Substitutions in a minibinder against an SCP2 domain-containing protein

The target was an SCP2 domain-containing protein from Burkholderiales.

Target sequence: MKLYDEQWVSELARRAASDEVFQRKARGFDAIYQYVVKPPKESAGDKPFVWWIKFPEATVHGLGLHEKPSFTMTTSYEIFHDVLAGKTNAIVALTARRIFVAGDLLKLLRFTAAINRIVELMQGIPAEAEGGLGPIA

Starting binder sequence: MSEEEKKIELISSVFSPYFALLNEMEIEGEGETEKFKELKKLVEKKYRAFIDDVEGVTEKDLKEFVNKFFKILN

Structure prediction before any mutation:
Amino acid sequence: MKLYDEQWVSELARRAASDEVFQRKARGFDAIYQYVVKPPKESAGDKPFVWWIKFPEATVHGLGLHEKPSFTMTTSYEIFHDVLAGKTNAIVALTARRIFVAGDLLKLLRFTAAINRIVELMQGIPAEAEGGLGPIA
Amino acid sequence: MSEEEKKIELISSVFSPYFALLNEMEIEGEGETEKFKELKKLVEKKYRAFIDDVEGVTEKDLKEFVNKFFKILN
Repeated sequence: MKLYDEQWVSELARRAASDEVFQRKARGFDAIYQYVVKPPKESAGDKPFVWWIKFPEATVHGLGLHEKPSFTMTTSYEIFHDVLAGKTNAIVALTARRIFVAGDLLKLLRFTAAINRIVELMQGIPAEAEGGLGPIA
Repeated sequence: MSEEEKKIELISSVFSPYFALLNEMEIEGEGETEKFKELKKLVEKKYRAFIDDVEGVTEKDLKEFVNKFFKILN
């Protein structure tokens, strides 16, 4: 499957919904989390990849912009790929503003363990990348 | 990883348990207590200060934060 497409988002949601480790770490993580990932540099004219998930349940998710997301994470294709490839830690990327957050960052940081686990789930989904980047999983 | 990013990771790892404790306190219904408000203010203020000046943060700074946290908690 292609990274950040509809099938990938659905698979992430399915894994998160059934992952007992994530569910335990995500107590109080109830919010709508929106992601905006810019296209690769080679495809700079293309539309961004946009999805949202209501964590921790994750059974409620969709493509495109949500009307009232609690958090919006915005970043480049390459930076998010670095996180998924294990080259950059997600919490470091958030703190160093390589992933921009619209929303209460300090409240989001209460859920570092849940964030790390959801990234681990993403890292486990076999996916092909664009822009000359290597596959995930 | 850059030296700055390594230090951000260290600071985040030191703060992670205290952020998690604040979350647990709020879930348990303690979010309106003066103790919670004081702990939250300390954690958030110190985290912002350290991240705004990562290169200036020392082990002494981190230890002082932890000590201050436990003085309020007790």

Every structure and binding outcome described here was computed, and none was measured in an experiment.

The first candidate made the substitutions S2T, I27K and R48Y in the starting binder, which served as the template. S2 lay in a loop with no lasting target contact, I27 in the first helix rested against the target's R27, and R48 in the second helix lay on the target's L106. The result was a poorer predicted binder, and it could not be placed reliably on the target. Lysine next to an arginine may have been unwelcome, though its effect could not be separated from the others.

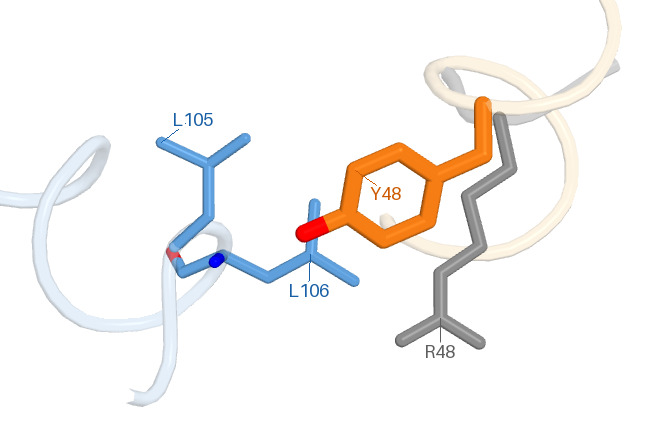
R48Y near the target's L105 and L106, overlaid on the template's pose, with the old side chain gray, the new one orange and target residues blue. The close-ups each come from a single predicted structure, whose polar contacts are dashed; the description keeps to bonds found in a majority of the models.

The next candidate combined I8M, I27L and Y47F. In the first helix, I8 packed against the target's V92 and T95, and I27 against its R27. Y47, in the second helix, lay across the target's L106 and L109 and hydrogen-bonded to T95. These substitutions were predicted to be deleterious, leaving no dependable binding mode. All were chemically mild, so side-chain shape or the tyrosine hydroxyl may have mattered beyond simple hydrophobicity.

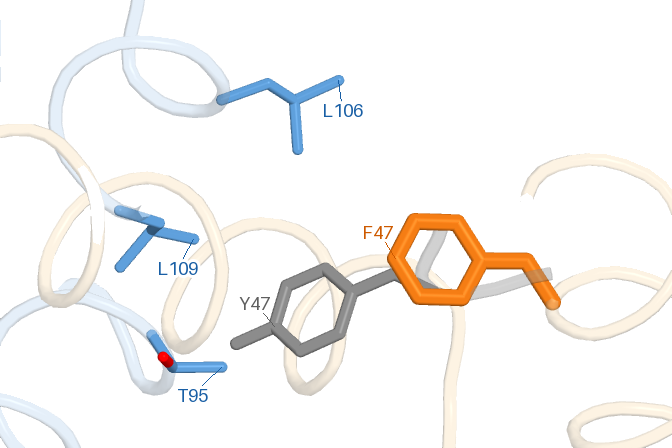
Y47F overlaid on the template's pose, with the target's T95, L106 and L109.

Y47F was then paired with N23I and I27R. N23, in the first helix, hydrogen-bonded to the backbone of the target's R27 and packed on R110 and F111, while I27 and Y47 held their contacts with the target's R27 and its T95 and leucines, respectively. This too was a poorer predicted binder, with no trustworthy pose. A branched side chain at 23 might have fitted badly, and arginine at 27 would have faced a like charge.

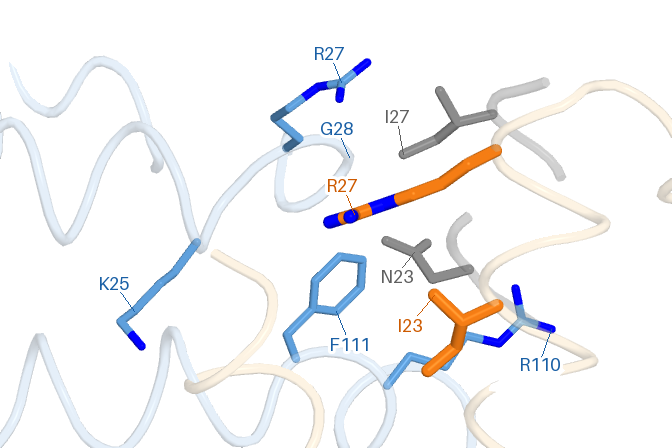
N23I and I27R overlaid on the template's pose, near the target's R27, G28, R110 and F111.

F19Q and N23Y changed neighboring turns of the first helix, where F19 covered the target's L109 and R110 and N23 sat between its R27, R110 and F111. The pair was predicted to be deleterious, and the binder's placement became uncertain. Glutamine would offer leucine less nonpolar surface than a phenyl ring, and tyrosine may have been too bulky at 23.

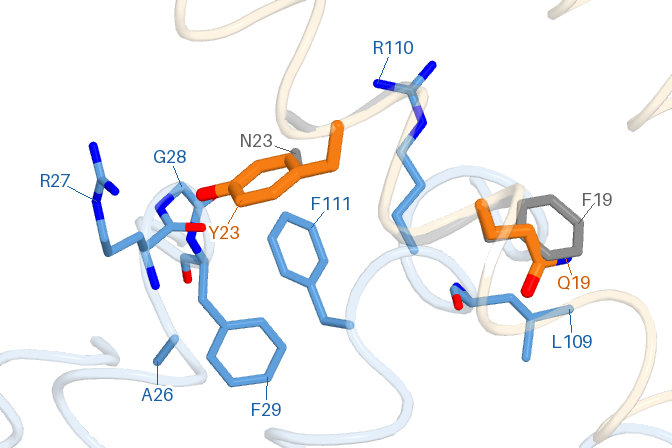
N23Y and F19Q overlaid on the template's pose, near the target's R27, L109, R110 and F111.

Another candidate carried I8V, F19I and Y47I. I8 had touched the target's V92 and T95, while the rings of F19 and Y47 converged on its L109. A poorer predicted binder resulted, without a credible complex. Each replacement was hydrophobic but smaller, so the side chains may no longer have reached the target.

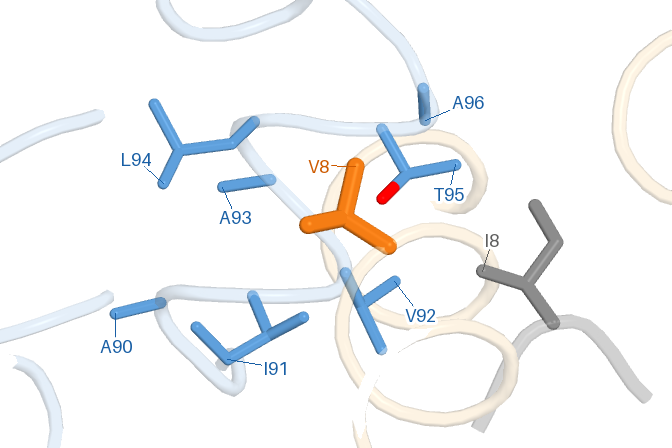
I8V overlaid on the template's pose, beside the target stretch from A90 to A96.

I8A, S16R and A20Q all fell in the first helix. I8 lay on the target's V92 and T95, whereas S16 only grazed T112 and A20 only grazed R110. Together they were predicted to be deleterious, and no pose could be trusted. Alanine would give up most of the packing at 8, and the longer polar residues may have crowded a close approach.

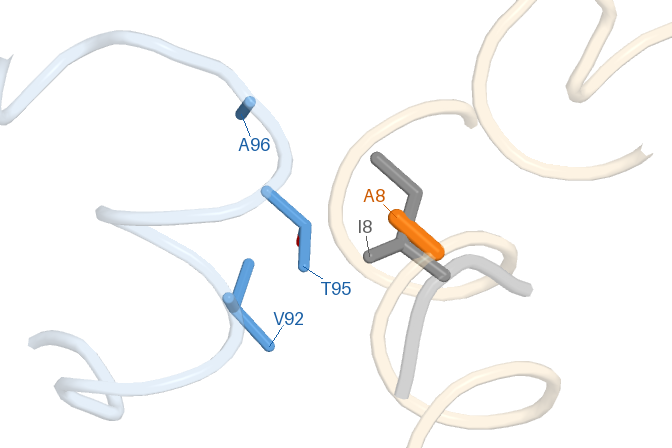
I8A with the target's V92, T95 and A96.

In the second helix, E44I and I51E exchanged the character of positions that packed on the target's L106 and T95, respectively. The exchange gave a poorer predicted binder with no settled placement. Isoleucine beside a leucine looked reasonable, but glutamate at 51 may have been costly to shield from water against the threonine.

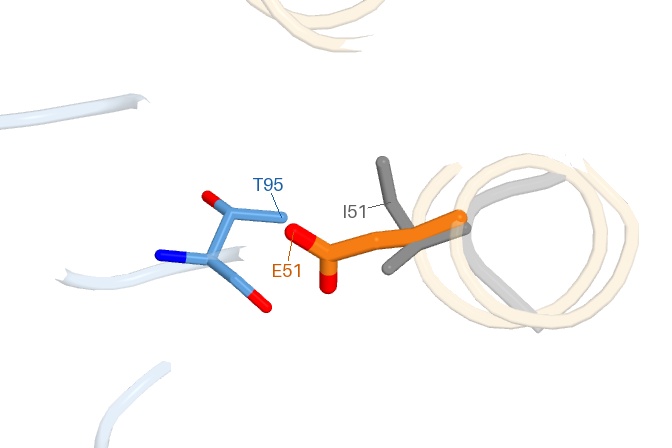
I51E overlaid on the template's pose, with the target's T95.

N23M, E26Y and I27T came next. E26 formed a salt bridge with the target's R110, and N23 and I27 both contacted its R27. The prediction was that the set was deleterious, again with no reliable pose. Tyrosine could not supply the negative charge, and methionine was another larger residue at 23, so either could have contributed.

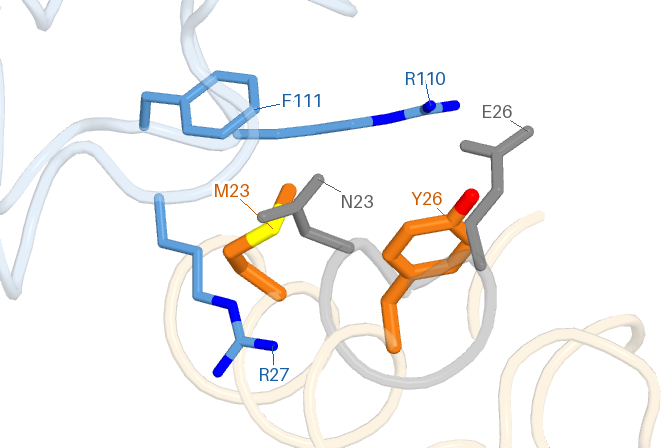
N23M and E26Y with the target's R27, R110 and F111.

S12M, A20I and N23G were then made in the first helix. S12 barely reached the target's I91 and T95, A20 brushed R110, and N23 had its hydrogen bond to the R27 backbone and its packing on R110 and F111. This candidate was a far better predicted binder and became the template. M12 now packed on the target's I91 and T95, I20 packed on T112, and G23 only skimmed R110.

The rest of the interface shifted too. The binder's F19 gained the target's L106, L22 gained R110, and E44 formed a salt bridge with R110. Lost were the E5 contact with V92, the E24 salt bridge with the target's R27, and the Y47 hydrogen bond to T95. My reading is that larger hydrophobic residues filled loose spots while glycine let the helix settle differently, consistent with the poor showing of isoleucine, tyrosine and methionine at 23. No substitution could be credited alone.

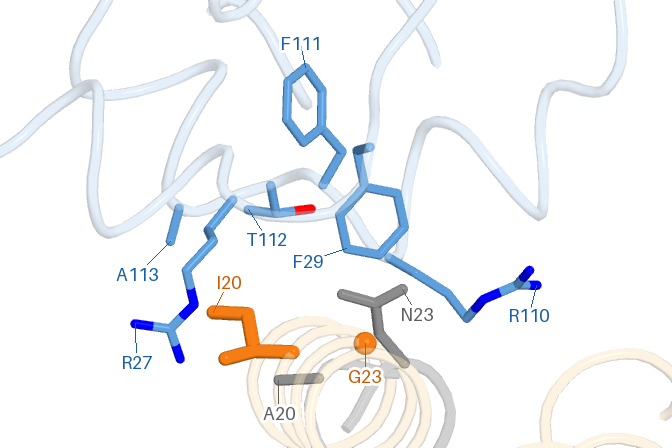
N23G and A20I with the target's R27, R110, F111 and T112.

On this template, M12A and I27K replaced the methionine lying on the target's I91 and T95 and the isoleucine against its R27. They were predicted to be deleterious, although a pose was retained. A12 touched the target's I91, V92 and T95, and K27 packed on R27 and hydrogen-bonded to the backbone of the target's R24. The binder's Y47 regained its hydrogen bond to T95 and D52 paired with the target's R97, but I51 left T95. The new polar contacts apparently did not make up for a smaller side chain at 12, a positive charge beside the target's R27, or both.

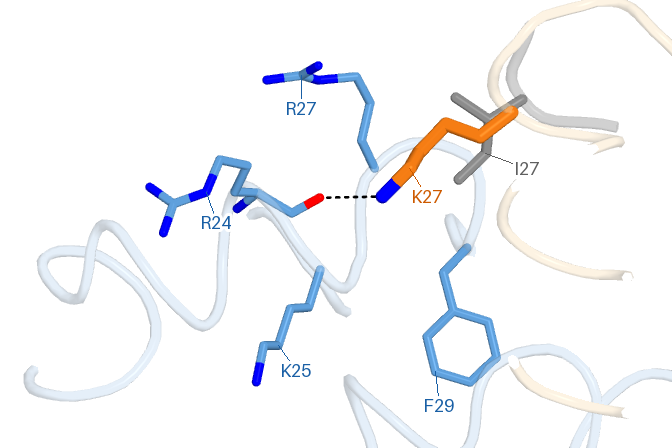
I27K with the target's R24, K25, R27 and F29.

L22F and Y47R altered a leucine that packed on the target's R110 and the tyrosine spanning its T95, L106 and L109. The candidate was a far poorer predicted binder and lacked a convincing pose. Arginine would put a charge on a largely nonpolar patch, and phenylalanine may have been too large at 22.

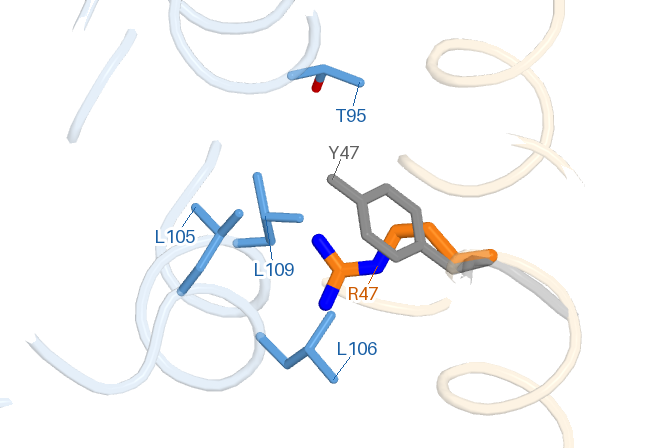
Y47R overlaid on the template's pose, with the target's T95, L105, L106 and L109.

E5D, I8V and I20V each removed one carbon from the first helix. E5 packed and formed a salt bridge with the target's R98, I8 now lay on T95 and A96, and I20 lay on T112. Small as they were, these changes were predicted to be strongly deleterious, and the binding mode became uncertain. At least one of these contacts probably depended on the side chain's full length.

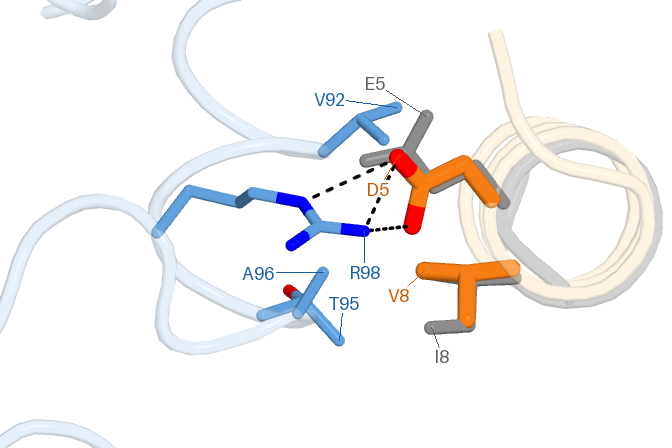
I8V and E5D with the target's V92, T95, A96 and R98.

The following candidate introduced S13D and I27V in the first helix, where S13 had no stable target contact and I27 lay against the target's R27. It was a better predicted binder and was adopted as the template. V27 still packed on R27, and D13 stayed clear of the target. The contacts did not explain the gain, although added negative charge might suit this arginine-rich face.

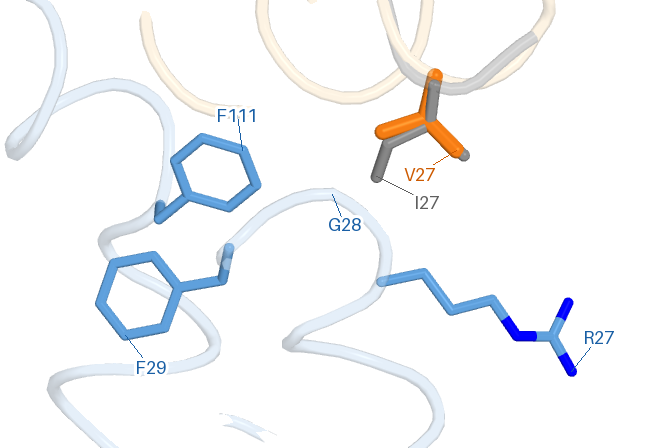
I27V with the target's R27, G28, F29 and F111.

L10A and F15L in the first helix and K68E in the third involved residues with no persistent target contact. The combination was predicted to be beneficial, and it was carried forward as the template. The new residues made no steady contact either, but the binder's E5 recovered its packing on the target's V92. The effect was presumably indirect, through helix packing or overall charge.

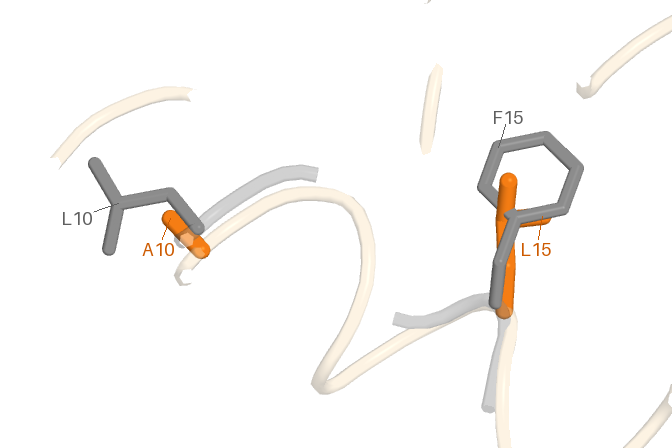
L10A and F15L, with no target residue near enough to be drawn.

I8E, E28D and R48K were tried next. I8 packed on the target's T95 and A96, E28 formed a salt bridge with its R27, and R48 only lightly touched L106. A far poorer predicted binder emerged, with no dependable placement. A carboxylate in the nonpolar contact at 8 was the likeliest cause, though the shorter aspartate might also have fallen short of the target's R27.

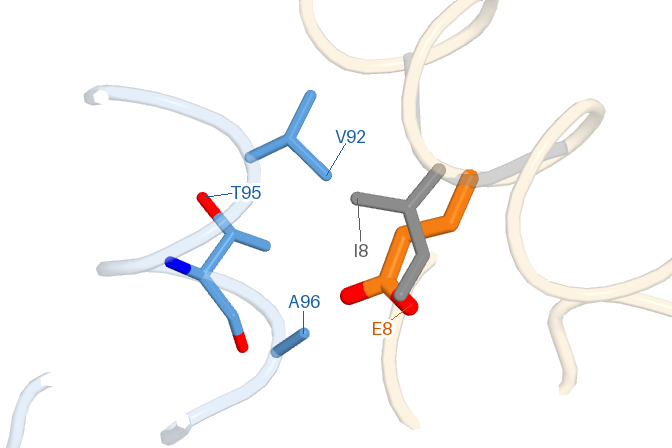
I8E overlaid on the template's pose, with the target's V92, T95 and A96.

E9I, F19Y and Y47A changed a glutamate resting on the target's V92 and the aromatic residues sharing its L106 and L109, with F19 also reaching R110 and Y47 reaching T95. They were predicted to be strongly deleterious, and no reliable pose remained. Losing the ring at 47 probably left the leucines poorly covered, and a hydroxyl at 19 may have been hard to accommodate.

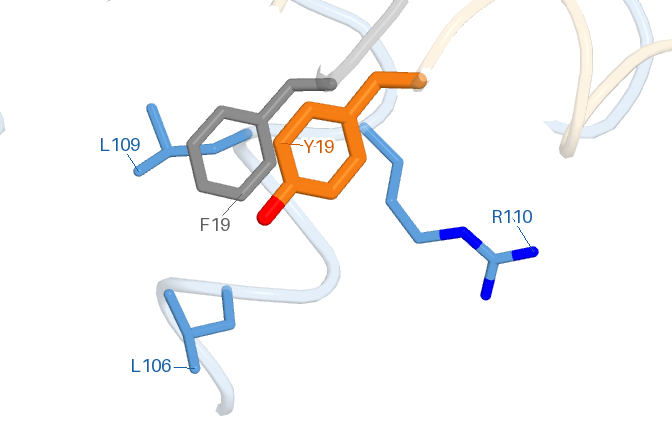
F19Y with the target's L106, L109 and R110.

The best design overall therefore carried L10A, S12M, S13D, F15L, A20I, N23G, I27V and K68E. It was a far better predicted binder than the start, with a confidently modelled interface.

Final binder sequence: MSEEEKKIEAIMDVLSPYFILLGEMEVEGEGETEKFKELKKLVEKKYRAFIDDVEGVTEKDLKEFVNEFFKILN

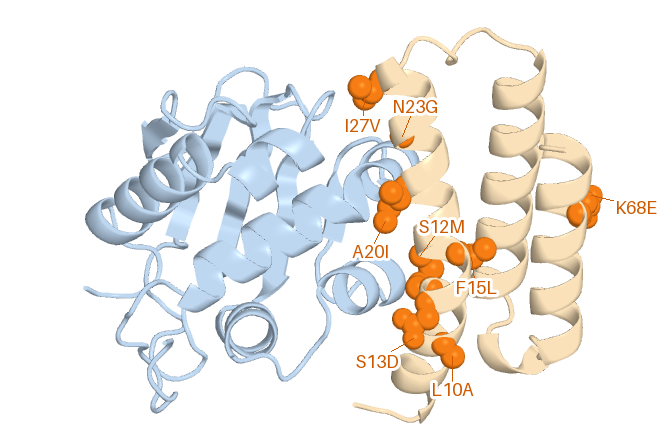
The final complex, with the target pale blue, the binder pale orange and the side chains that differ from the start as orange spheres.

Taken together, the predictions favor a hydrophobic center with acidic edges. The binder's F19 and Y47 covered the target's L106 and L109, while I8, M12 and I51 gathered around T95 and I20 met T112. Every candidate that replaced I8, F19 or Y47 fared worse, even with conservative changes, although other substitutions always came with them. The best design lacked the Y47 hydrogen bond, which suggests that the ring's packing mattered more. Glycine at 23 and small nonpolar valine at 27 were favored opposite the target's R27 loop, with L22 against its R110.

Around that center, the predictions favor glutamates facing the target's arginines: E5 for R98, E26 and E44 for R110, and E28 for R27. They argue against shortening the hydrophobic anchors, putting charge into the nonpolar contacts, adding bulk at 23, or placing a basic residue at 27. Since no substitution was tested alone, these preferences remain inferences from combinations.